# A three-helix minibinder against a Panacea domain protein

The starting design is a 66-residue minibinder of three helices. It lies against an antitoxin SocA-like Panacea domain-containing protein from Campylobacterales, of which the sequence here may be one domain.

Target: MKALDVAKYFLFLARSKEAGDTLSNLKIQKMLYYAQGYMLAIFEKPLFDDRIEAWTHGPVVKAVYEQFKKYGSNSISFDELEDFDTDCIANNKDAHELLVLIFDKYGSMGAWELREKTHEEYPWKSSHVASLGNEITQDTIATFFKEENKKEALRLKELQKNDMEINELWP

Starting design: MSLEEKLDVVAEKIAPKLDPDERKILERYRRIIRRLIRDGSIRNDDTLKSWLRAAKAVINDFRASR

Backbone model:
Amino acid sequence: MKALDVAKYFLFLARSKEAGDTLSNLKIQKMLYYAQGYMLAIFEKPLFDDRIEAWTHGPVVKAVYEQFKKYGSNSISFDELEDFDTDCIANNKDAHELLVLIFDKYGSMGAWELREKTHEEYPWKSSHVASLGNEITQDTIATFFKEENKKEALRLKELQKNDMEINELWP
Amino acid sequence: MSLEEKLDVVAEKIAPKLDPDERKILERYRRIIRRLIRDGSIRNDDTLKSWLRAAKAVINDFRASR
């Protein structure tokens, strides 16, 4: 799927919360990075094929940045959800549960906090080298999340094993 | 049985296994899901199941973090 669709799904989740969370461009970029990393670690497939680049303020998907740069550092308007079809993600069992978990975990963190976290991690650090193409490759991301974030990846995978329990409770 | 009735049946079966803080999370997602059923975002059993699994995963994550 496209990274922009995932970004809009995060906006949809924010709108759906009772308290009305807000998301900035910077925060959404970090959430996209973590969502891709855990998707690669848990399911061994990318969530999206868009390039992630190591920018000054952390990992960025350029197309998503360009879409939301008009908001500056402000909250992205829920008007971006006009005509957005949520079914493509809500019906993807592997993606949907992971995205809700990522949103719950990282959506409550501040954008600056997430920025600092990515700056301490190998994928950004190794790819943020002056005058190089600065792509954070899927291989680099996958290796980090399978090795350095192994405990968290395994924990998230175990949380998703309860699919059978919902079926057992179904009327 | 309607999607809202199925939501309520499943939620009522989950609730007794939860402590008060976990029940608050269940009720939050119960309200979110009901709103999504009513606005047409959730239209069938499989999508409703997907949302209930997501809610349960969040509850399990909360439980594990304590």

Helix 1 rests on the target's tail, Leu169 to Pro171. Helix 2 meets target Phe12 and Ser16 to Glu18, while helix 3 runs past target His96, Val100 and Leu101 and also touches the tail. Nothing here is measured in a lab: every structure, and every verdict on a substitution, comes from a computed model of the interface.

Each mutant is built on the best design so far and compared with it. Substitutions are always in the binder.

## Helices 1 and 3 along the target's tail

What happens with lysine 13 to arginine, lysine 17 to methionine, aspartate 45 to serine and lysine 56 to glutamate?

Result: The mutant ranks far lower, with no reliable placement on the target. Beforehand, binder Lys17 and Lys56 both form salt bridges with target Glu165, while Lys13 and Asp45 hydrogen-bond to the tail. Removing both positive charges and adding a negative one beside Glu165 plausibly hurts, though no substitution is isolated.

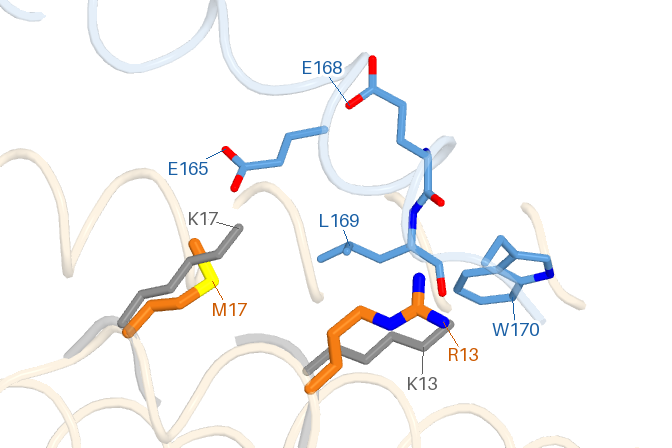
Lysine 13 to arginine and lysine 17 to methionine, overlaid on the earlier pose near target Glu165 and Leu169, with old side chains gray, new ones orange and target residues blue. Here and below, any dashes link polar atoms that lie close in one sampled model; the discussion ignores those that don't recur across predictions.

How does asparagine 60 to arginine, on helix 3, fare?

Result: It comes out about level and is not kept. The asparagine only grazes target Leu159 and Asn162. Arginine lies against both, hydrogen-bonds to their backbone and pairs with target Glu165. The contacts do not explain why this brings no gain.

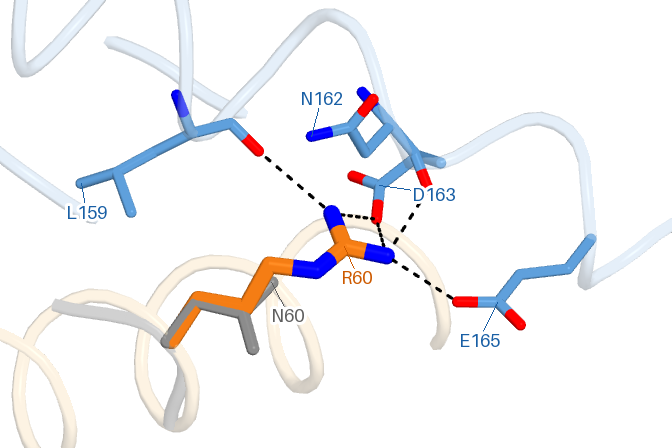
Asparagine 60 to arginine beside target Leu159, Asn162 and Glu165.

## The helical face around target His96 and Val100

What about tryptophan 51 to histidine, also on helix 3?

Result: The calculation favors it, and it becomes the best design so far. Tryptophan touches target Phe12, Leu13 and His96, whereas histidine keeps only His96. The contact count is clearly a poor guide here. Perhaps the smaller, more polar ring fits this spot more comfortably.

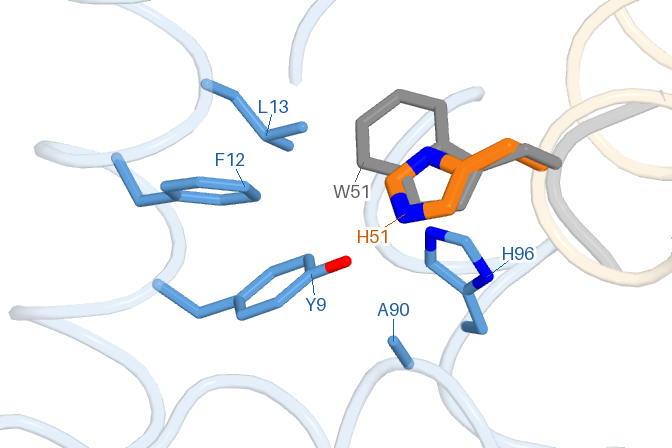
Tryptophan 51 to histidine near target Phe12, Leu13 and His96.

Where do arginine 28 to histidine, leucine 48 to glycine, arginine 53 to phenylalanine and alanine 54 to proline lead?

Result: This mutant falls far behind in the prediction, and its position is uncertain. Arg28 has been pairing with target Asp104, Leu48 touching target Trp170, Arg53 touching target Ile166, and Ala54 sitting against target Glu97 and Val100. Glycine and proline both tend to destabilize helices, so damage to helix 3 is a reasonable suspicion.

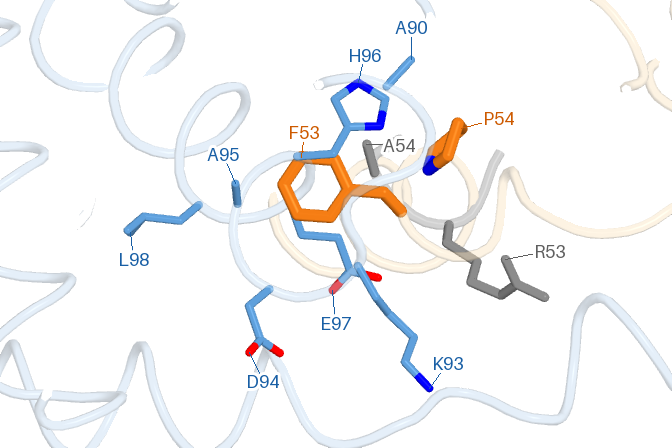
Arginine 53 to phenylalanine and alanine 54 to proline, overlaid on the earlier pose near target Lys93, His96 and Glu97.

## Contacts across the three helices

What follows from valine 10 to isoleucine with tyrosine 29 to lysine?

Result: The pair is strongly disfavored, and no dependable complex emerges. Val10 on helix 1 ordinarily meets target Leu169 and Trp170, and Tyr29 on helix 2 covers target Val100. A charge beside that nonpolar valine looks the harsher change, but the extra bulk of isoleucine could also matter.

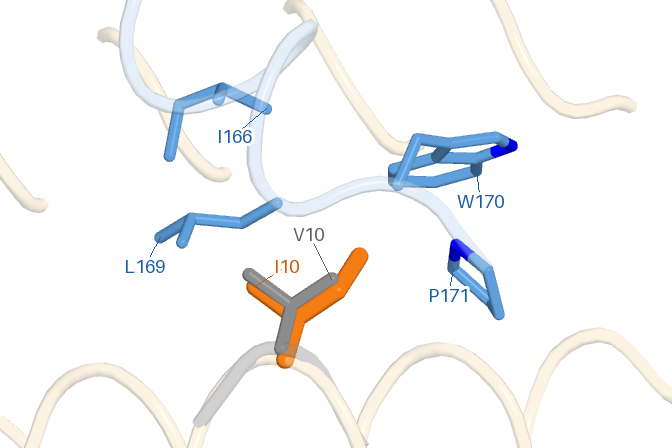
Valine 10 to isoleucine, overlaid on the earlier pose near target Leu169 and Trp170.

How about lysine 13 to asparagine, arginine 35 to tryptophan, serine 41 to asparagine and lysine 49 to tryptophan?

Result: The design ranks much lower and cannot be placed with confidence. The original Lys13 and Arg35 hydrogen-bond to the target backbone at Leu169 and Ser16, Lys49 bonds to target Asn167, and Ser41 touches target Phe12. Shorter or aromatic replacements probably cannot reproduce those bonds, although the blame cannot be divided.

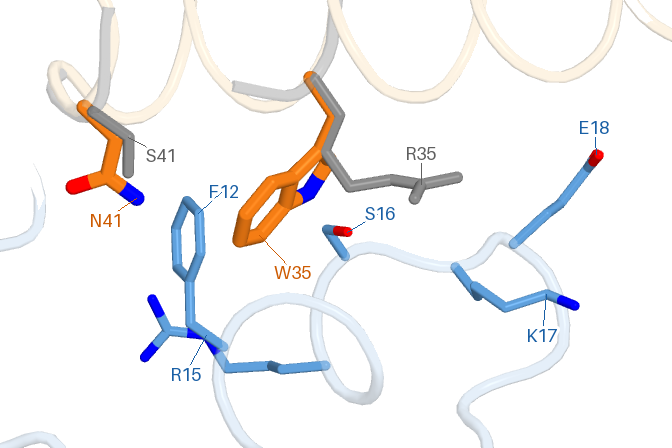
Arginine 35 to tryptophan and serine 41 to asparagine, overlaid on the earlier pose near target Phe12, Ser16 and Glu18.

## Binder positions 41 to 51

What comes of serine 41 to histidine, in a loop, with histidine 51 to tyrosine?

Result: The mutant comes out behind. Position 41 touches target Phe12 either way. Tyr51 keeps target His96, reaches Ala90 and hydrogen-bonds to Tyr9. As with tryptophan, a larger ring makes more contacts in a lower-ranked design, though His41 may share responsibility.

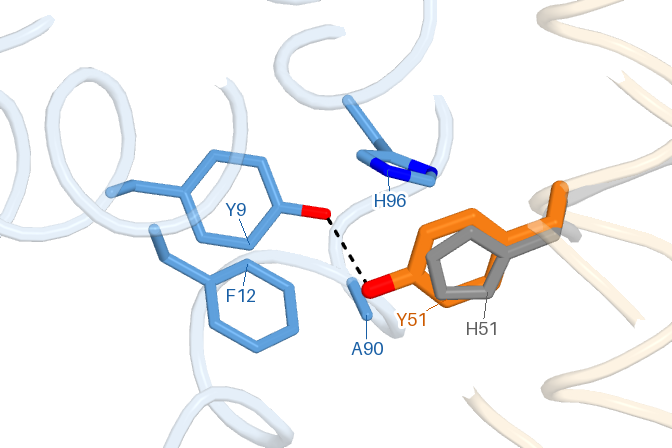
Histidine 51 to tyrosine among target Tyr9, Ala90 and His96.

And leucine 48 to methionine with histidine 51 to leucine?

Result: The calculation heavily disfavors this pair and finds no convincing arrangement. The substitutions disturb Leu48 against target Trp170 and His51 against target His96. Leucine is compact, so small size may not be all that position 51 needs, but the methionine clouds that inference.

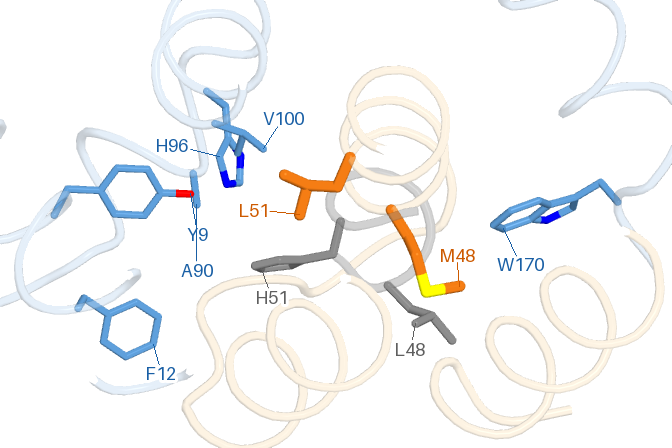
Histidine 51 to leucine and leucine 48 to methionine near target His96 and Trp170.

What does lysine 49 to phenylalanine do alone?

Result: It ranks far lower, leaving the binder without a trustworthy position. Lysine lays its chain along target Ile166 and Trp170 and hydrogen-bonds to Asn167. Phenylalanine cannot make that bond, which may matter in this particular sequence.

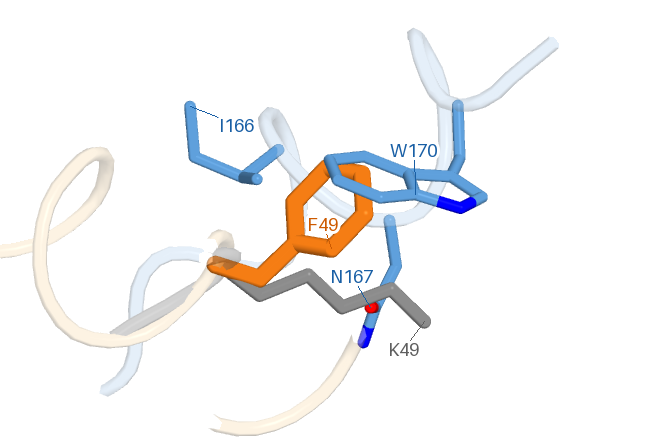
Lysine 49 to phenylalanine, overlaid on the earlier pose near target Ile166, Asn167 and Trp170.

## Helix 3 and its neighbors

What is the effect of arginine 43 to lysine with alanine 57 to phenylalanine?

Result: The mutant comes out ahead in the prediction, and both substitutions carry forward. Loop position 43 keeps its salt bridge with target Asp87. Ala57 reaches only target Leu101, but phenylalanine also meets Glu97, Leu156, Leu159 and Gln160. Elsewhere, binder Tyr29 gains a hydrogen bond to target Asp104. Filling a leucine-lined space is the likeliest explanation, though the ring is not tested alone.

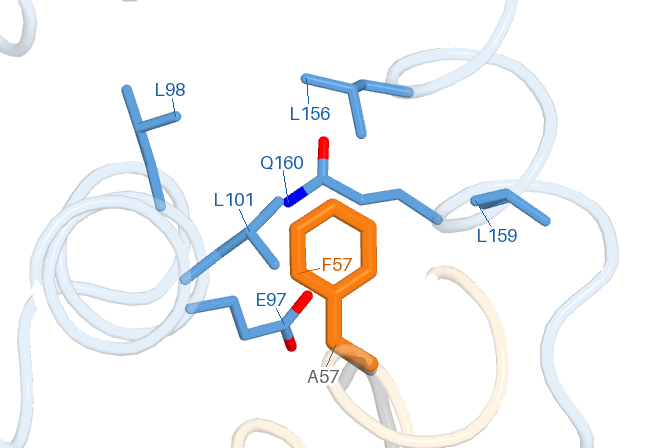
Alanine 57 to phenylalanine among target Leu101, Leu156 and Leu159.

How do leucine 48 to isoleucine and lysine 49 to tyrosine fare?

Result: They rank far lower, and the model cannot settle on a complex. Both original residues lie against target Trp170, with Lys49 also bonding to target Asn167. Isoleucine branches close to the backbone and tyrosine brings a rigid ring, so either might upset the local fit.

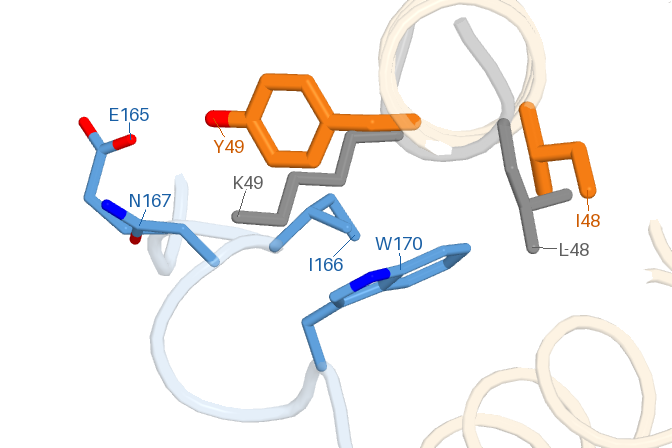
Lysine 49 to tyrosine and leucine 48 to isoleucine near target Ile166, Asn167 and Trp170.

What about isoleucine 32 to glutamate, aspartate 39 to serine, phenylalanine 57 to alanine and asparagine 60 to glutamine?

Result: The set is strongly disfavored, with no credible docking. Asp39 and Asn60 have little target contact to lose. The mutant gives up the Phe57 ring and puts a charge where Ile32 meets target Ser16 and Lys17. Earlier designs dock with Ala57, so that reversal probably does not explain everything.

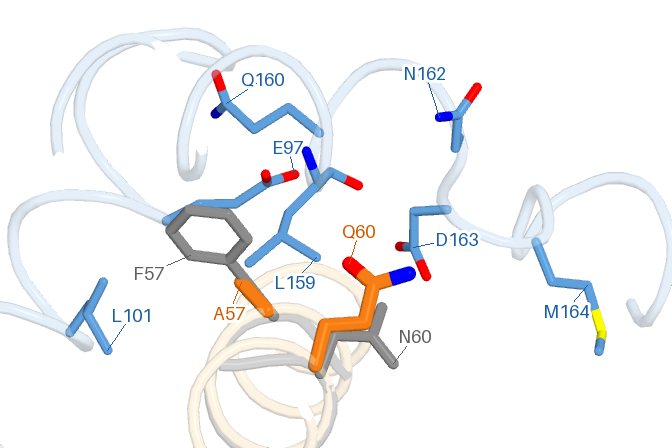
Phenylalanine 57 to alanine and asparagine 60 to glutamine, overlaid on the earlier pose near target Leu101, Leu159 and Asn162.

Where do isoleucine 32 to methionine, lysine 49 to phenylalanine, aspartate 61 to tyrosine and phenylalanine 62 to asparagine take the design?

Result: It ranks higher, and all four enter the best design so far. Asp61 forms salt bridges with target Lys105 and Arg155 but sits near the like-charged Glu152. Tyrosine instead nestles among target Tyr38, Ile42, Leu101, Lys105 and Glu152, and hydrogen-bonds to Asn149. A ring with a polar tip seems well suited to this mixed pocket, though the credit belongs to the group.

Met32 retains target Ser16, and position 62 has no steady target contact before or after. Binder Phe57 gains target Phe43, while Lys43, Asp45 and Thr47 of the binder lose polar links. Phe49, so costly alone, now rests on target Ile166, Asn167 and Trp170, showing how much the surrounding sequence can matter.

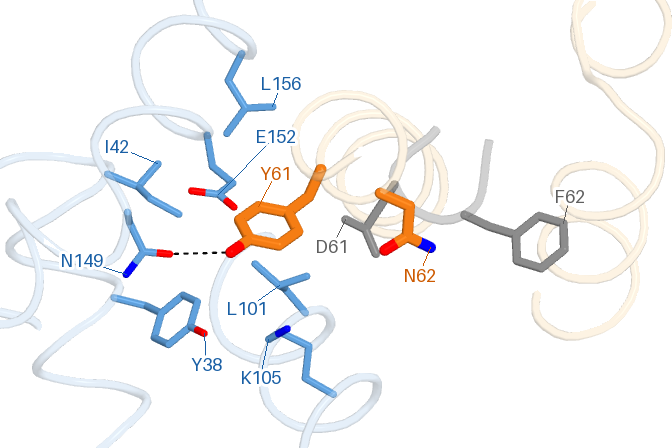
Aspartate 61 to tyrosine and phenylalanine 62 to asparagine near target Tyr38, Ile42 and Asn149.

## Helix 2 and the length of helix 3

What happens with leucine 36 to glycine, alanine 54 to glycine, tyrosine 61 to glutamine and alanine 64 to phenylalanine?

Result: The mutant comes out far behind, and the binder shifts. The glycines only brush surfaces their predecessors cover, target Phe12 for position 36 and His96 and Val100 for position 54. Gln61 leaves the Tyr38 and Ile42 pocket for target Arg155 and Leu159. Phe64 loses alanine's backbone hydrogen bond to Arg155. Lost packing and more flexible helices could both contribute.

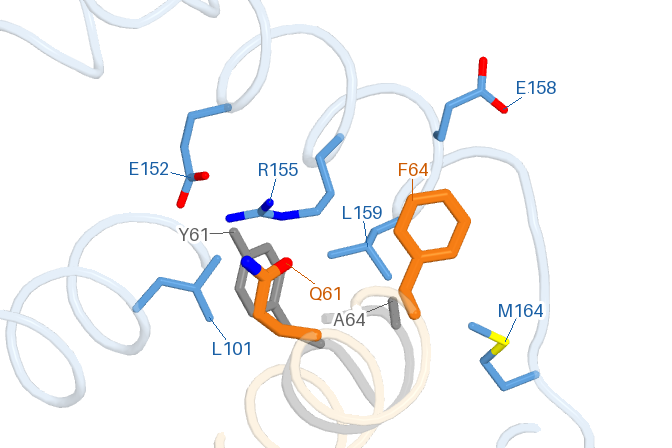
Tyrosine 61 to glutamine and alanine 64 to phenylalanine near target Leu101, Arg155 and Leu159, with the old binder overlaid on the new pose.

How does the design respond to leucine 36 to phenylalanine with serine 65 to proline?

Result: It ranks much lower. Phe36 keeps target Phe12 and Ser16 and adds Leu13, while Pro65 loses serine's backbone hydrogen bond to target Lys151. Binder Phe57 and Tyr61 also slip off target Phe43 and Tyr38, respectively. Proline may distort the helix end, or the larger ring may displace the binder.

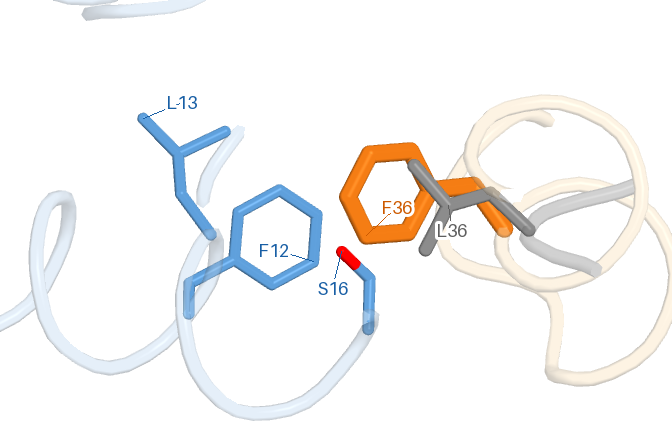
Leucine 36 to phenylalanine beside target Phe12, Leu13 and Ser16.

What of phenylalanine 49 to tryptophan with leucine 52 to phenylalanine?

Result: The ranking is essentially unchanged, and neither is kept. Trp49 only skims target Trp170, Phe52 loses leucine's contact with target Ile166, and helix 1 lets go of target Pro171. These contacts appear dispensable in this design, though it is unclear why.

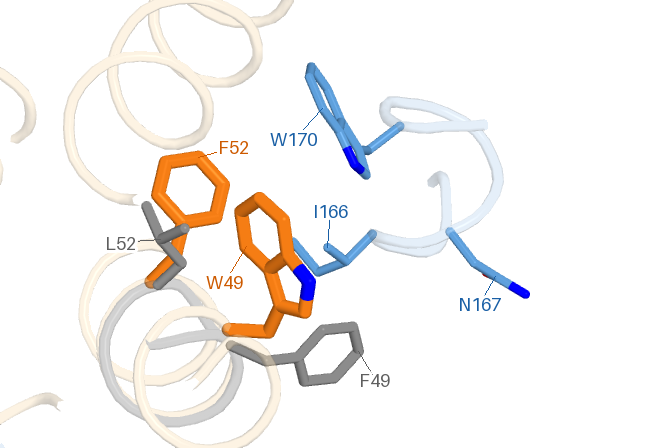
Phenylalanine 49 to tryptophan and leucine 52 to phenylalanine near target Ile166 and Trp170.

What follows from lysine 6 to histidine, tyrosine 29 to leucine, alanine 64 to tyrosine and serine 65 to threonine?

Result: The calculation strongly disfavors them and yields no reliable structure for the complex. Lys6 has been touching target Trp170 and Pro171, and Ser65 bonding to target Lys151. Leucine cannot make the hydrogen bond from Tyr29 to target Asp104, and tyrosine may be too large where Ala64 meets target Glu152, Arg155 and Leu156. No single cause can be separated.

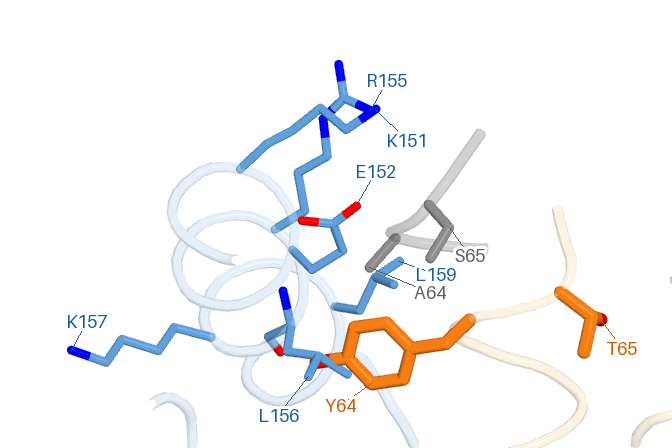
Alanine 64 to tyrosine and serine 65 to threonine, overlaid on the earlier pose near target Lys151, Glu152 and Arg155.

And arginine 53 to glutamine with phenylalanine 57 to methionine?

Result: This pair falls far behind in the prediction. Gln53 removes a like-charge encounter with target Lys93 and keeps Glu97. Met57, however, trades the ring's contacts with target Phe43, Glu97, Leu101 and Leu156 for Leu159 and Gln160. Binder Tyr61 also loses target Tyr38, Ile42 and Asn149, suggesting that the two rings may support each other's placement.

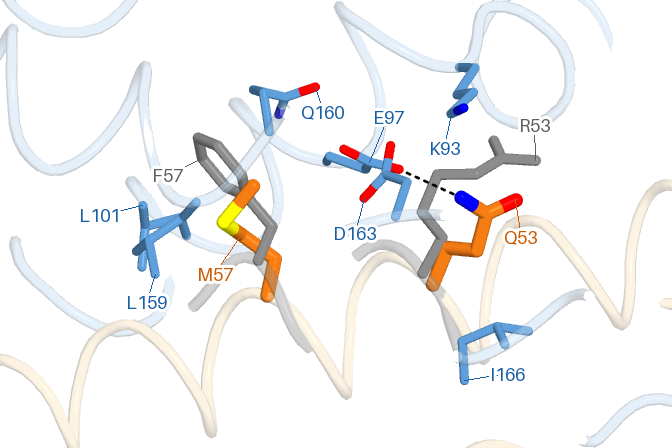
Phenylalanine 57 to methionine and arginine 53 to glutamine near target Glu97, Leu101 and Leu159.

What comes of lysine 17 to methionine, threonine 47 to histidine, arginine 53 to tryptophan and serine 65 to glutamate?

Result: The mutant ranks far lower, and its placement is unresolved. Binder Lys17 and Thr47 make only glancing contacts beforehand. Arg53 lies against target Lys93 and Glu97, and Ser65 bonds through its backbone to target Lys151. Tryptophan may fit poorly among those charges, but the contacts do not identify a cause.

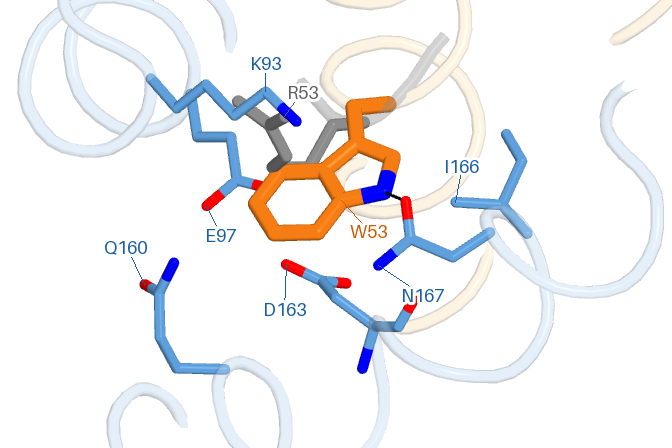
Arginine 53 to tryptophan, overlaid on the earlier pose near target Lys93 and Glu97.

## What this target wants from a binder

The best design overall carries Met32, Lys43, Phe49, His51, Phe57, Tyr61 and Asn62. It ranks far above the start, with a confidently predicted interface.

Final design: MSLEEKLDVVAEKIAPKLDPDERKILERYRRMIRRLIRDGSIKNDDTLFSHLRAAKFVINYNRASR

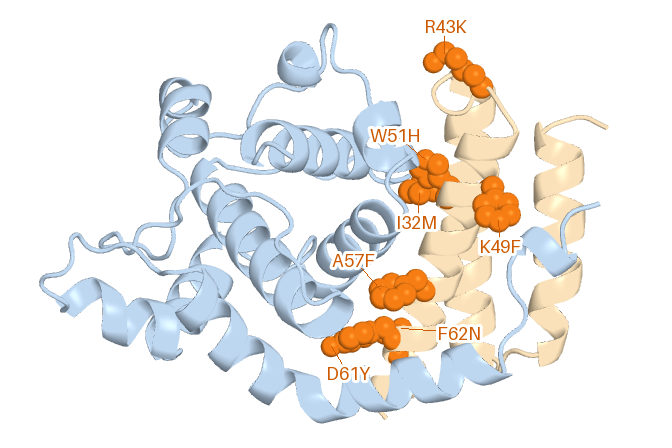
The final complex, with the target pale blue, the binder pale orange and side chains that differ from the start as orange spheres.

The predictions favor an interface centered on helix 3. They favor phenylalanine at binder position 57, against target Phe43, Leu101 and Leu156, and tyrosine at 61, against target Tyr38 and Ile42 with its hydroxyl available to Asn149. Both arrive with other substitutions, so their credit is inferred. The one isolated gain is histidine in place of tryptophan at 51, beside target His96.

Around these, the favored designs keep small alanines at 54 and 64, Tyr29 over target Val100, Leu36 against target Phe12, and Val10 and Leu48 on the target's tail. Long, basic Lys13 and Arg35 supply hydrogen bonds to the target backbone. The best choice at 49 depends on the rest of the sequence.

Mostly on the evidence of combined substitutions, the predictions disfavor glycine or proline in the contacting helices, new charges at 29 or 32, large rings at 64, and removal of the rings at 57 and 61. Extra contacts alone do not earn a higher rank, and what the calculation seems to reward is a side chain that fits its site.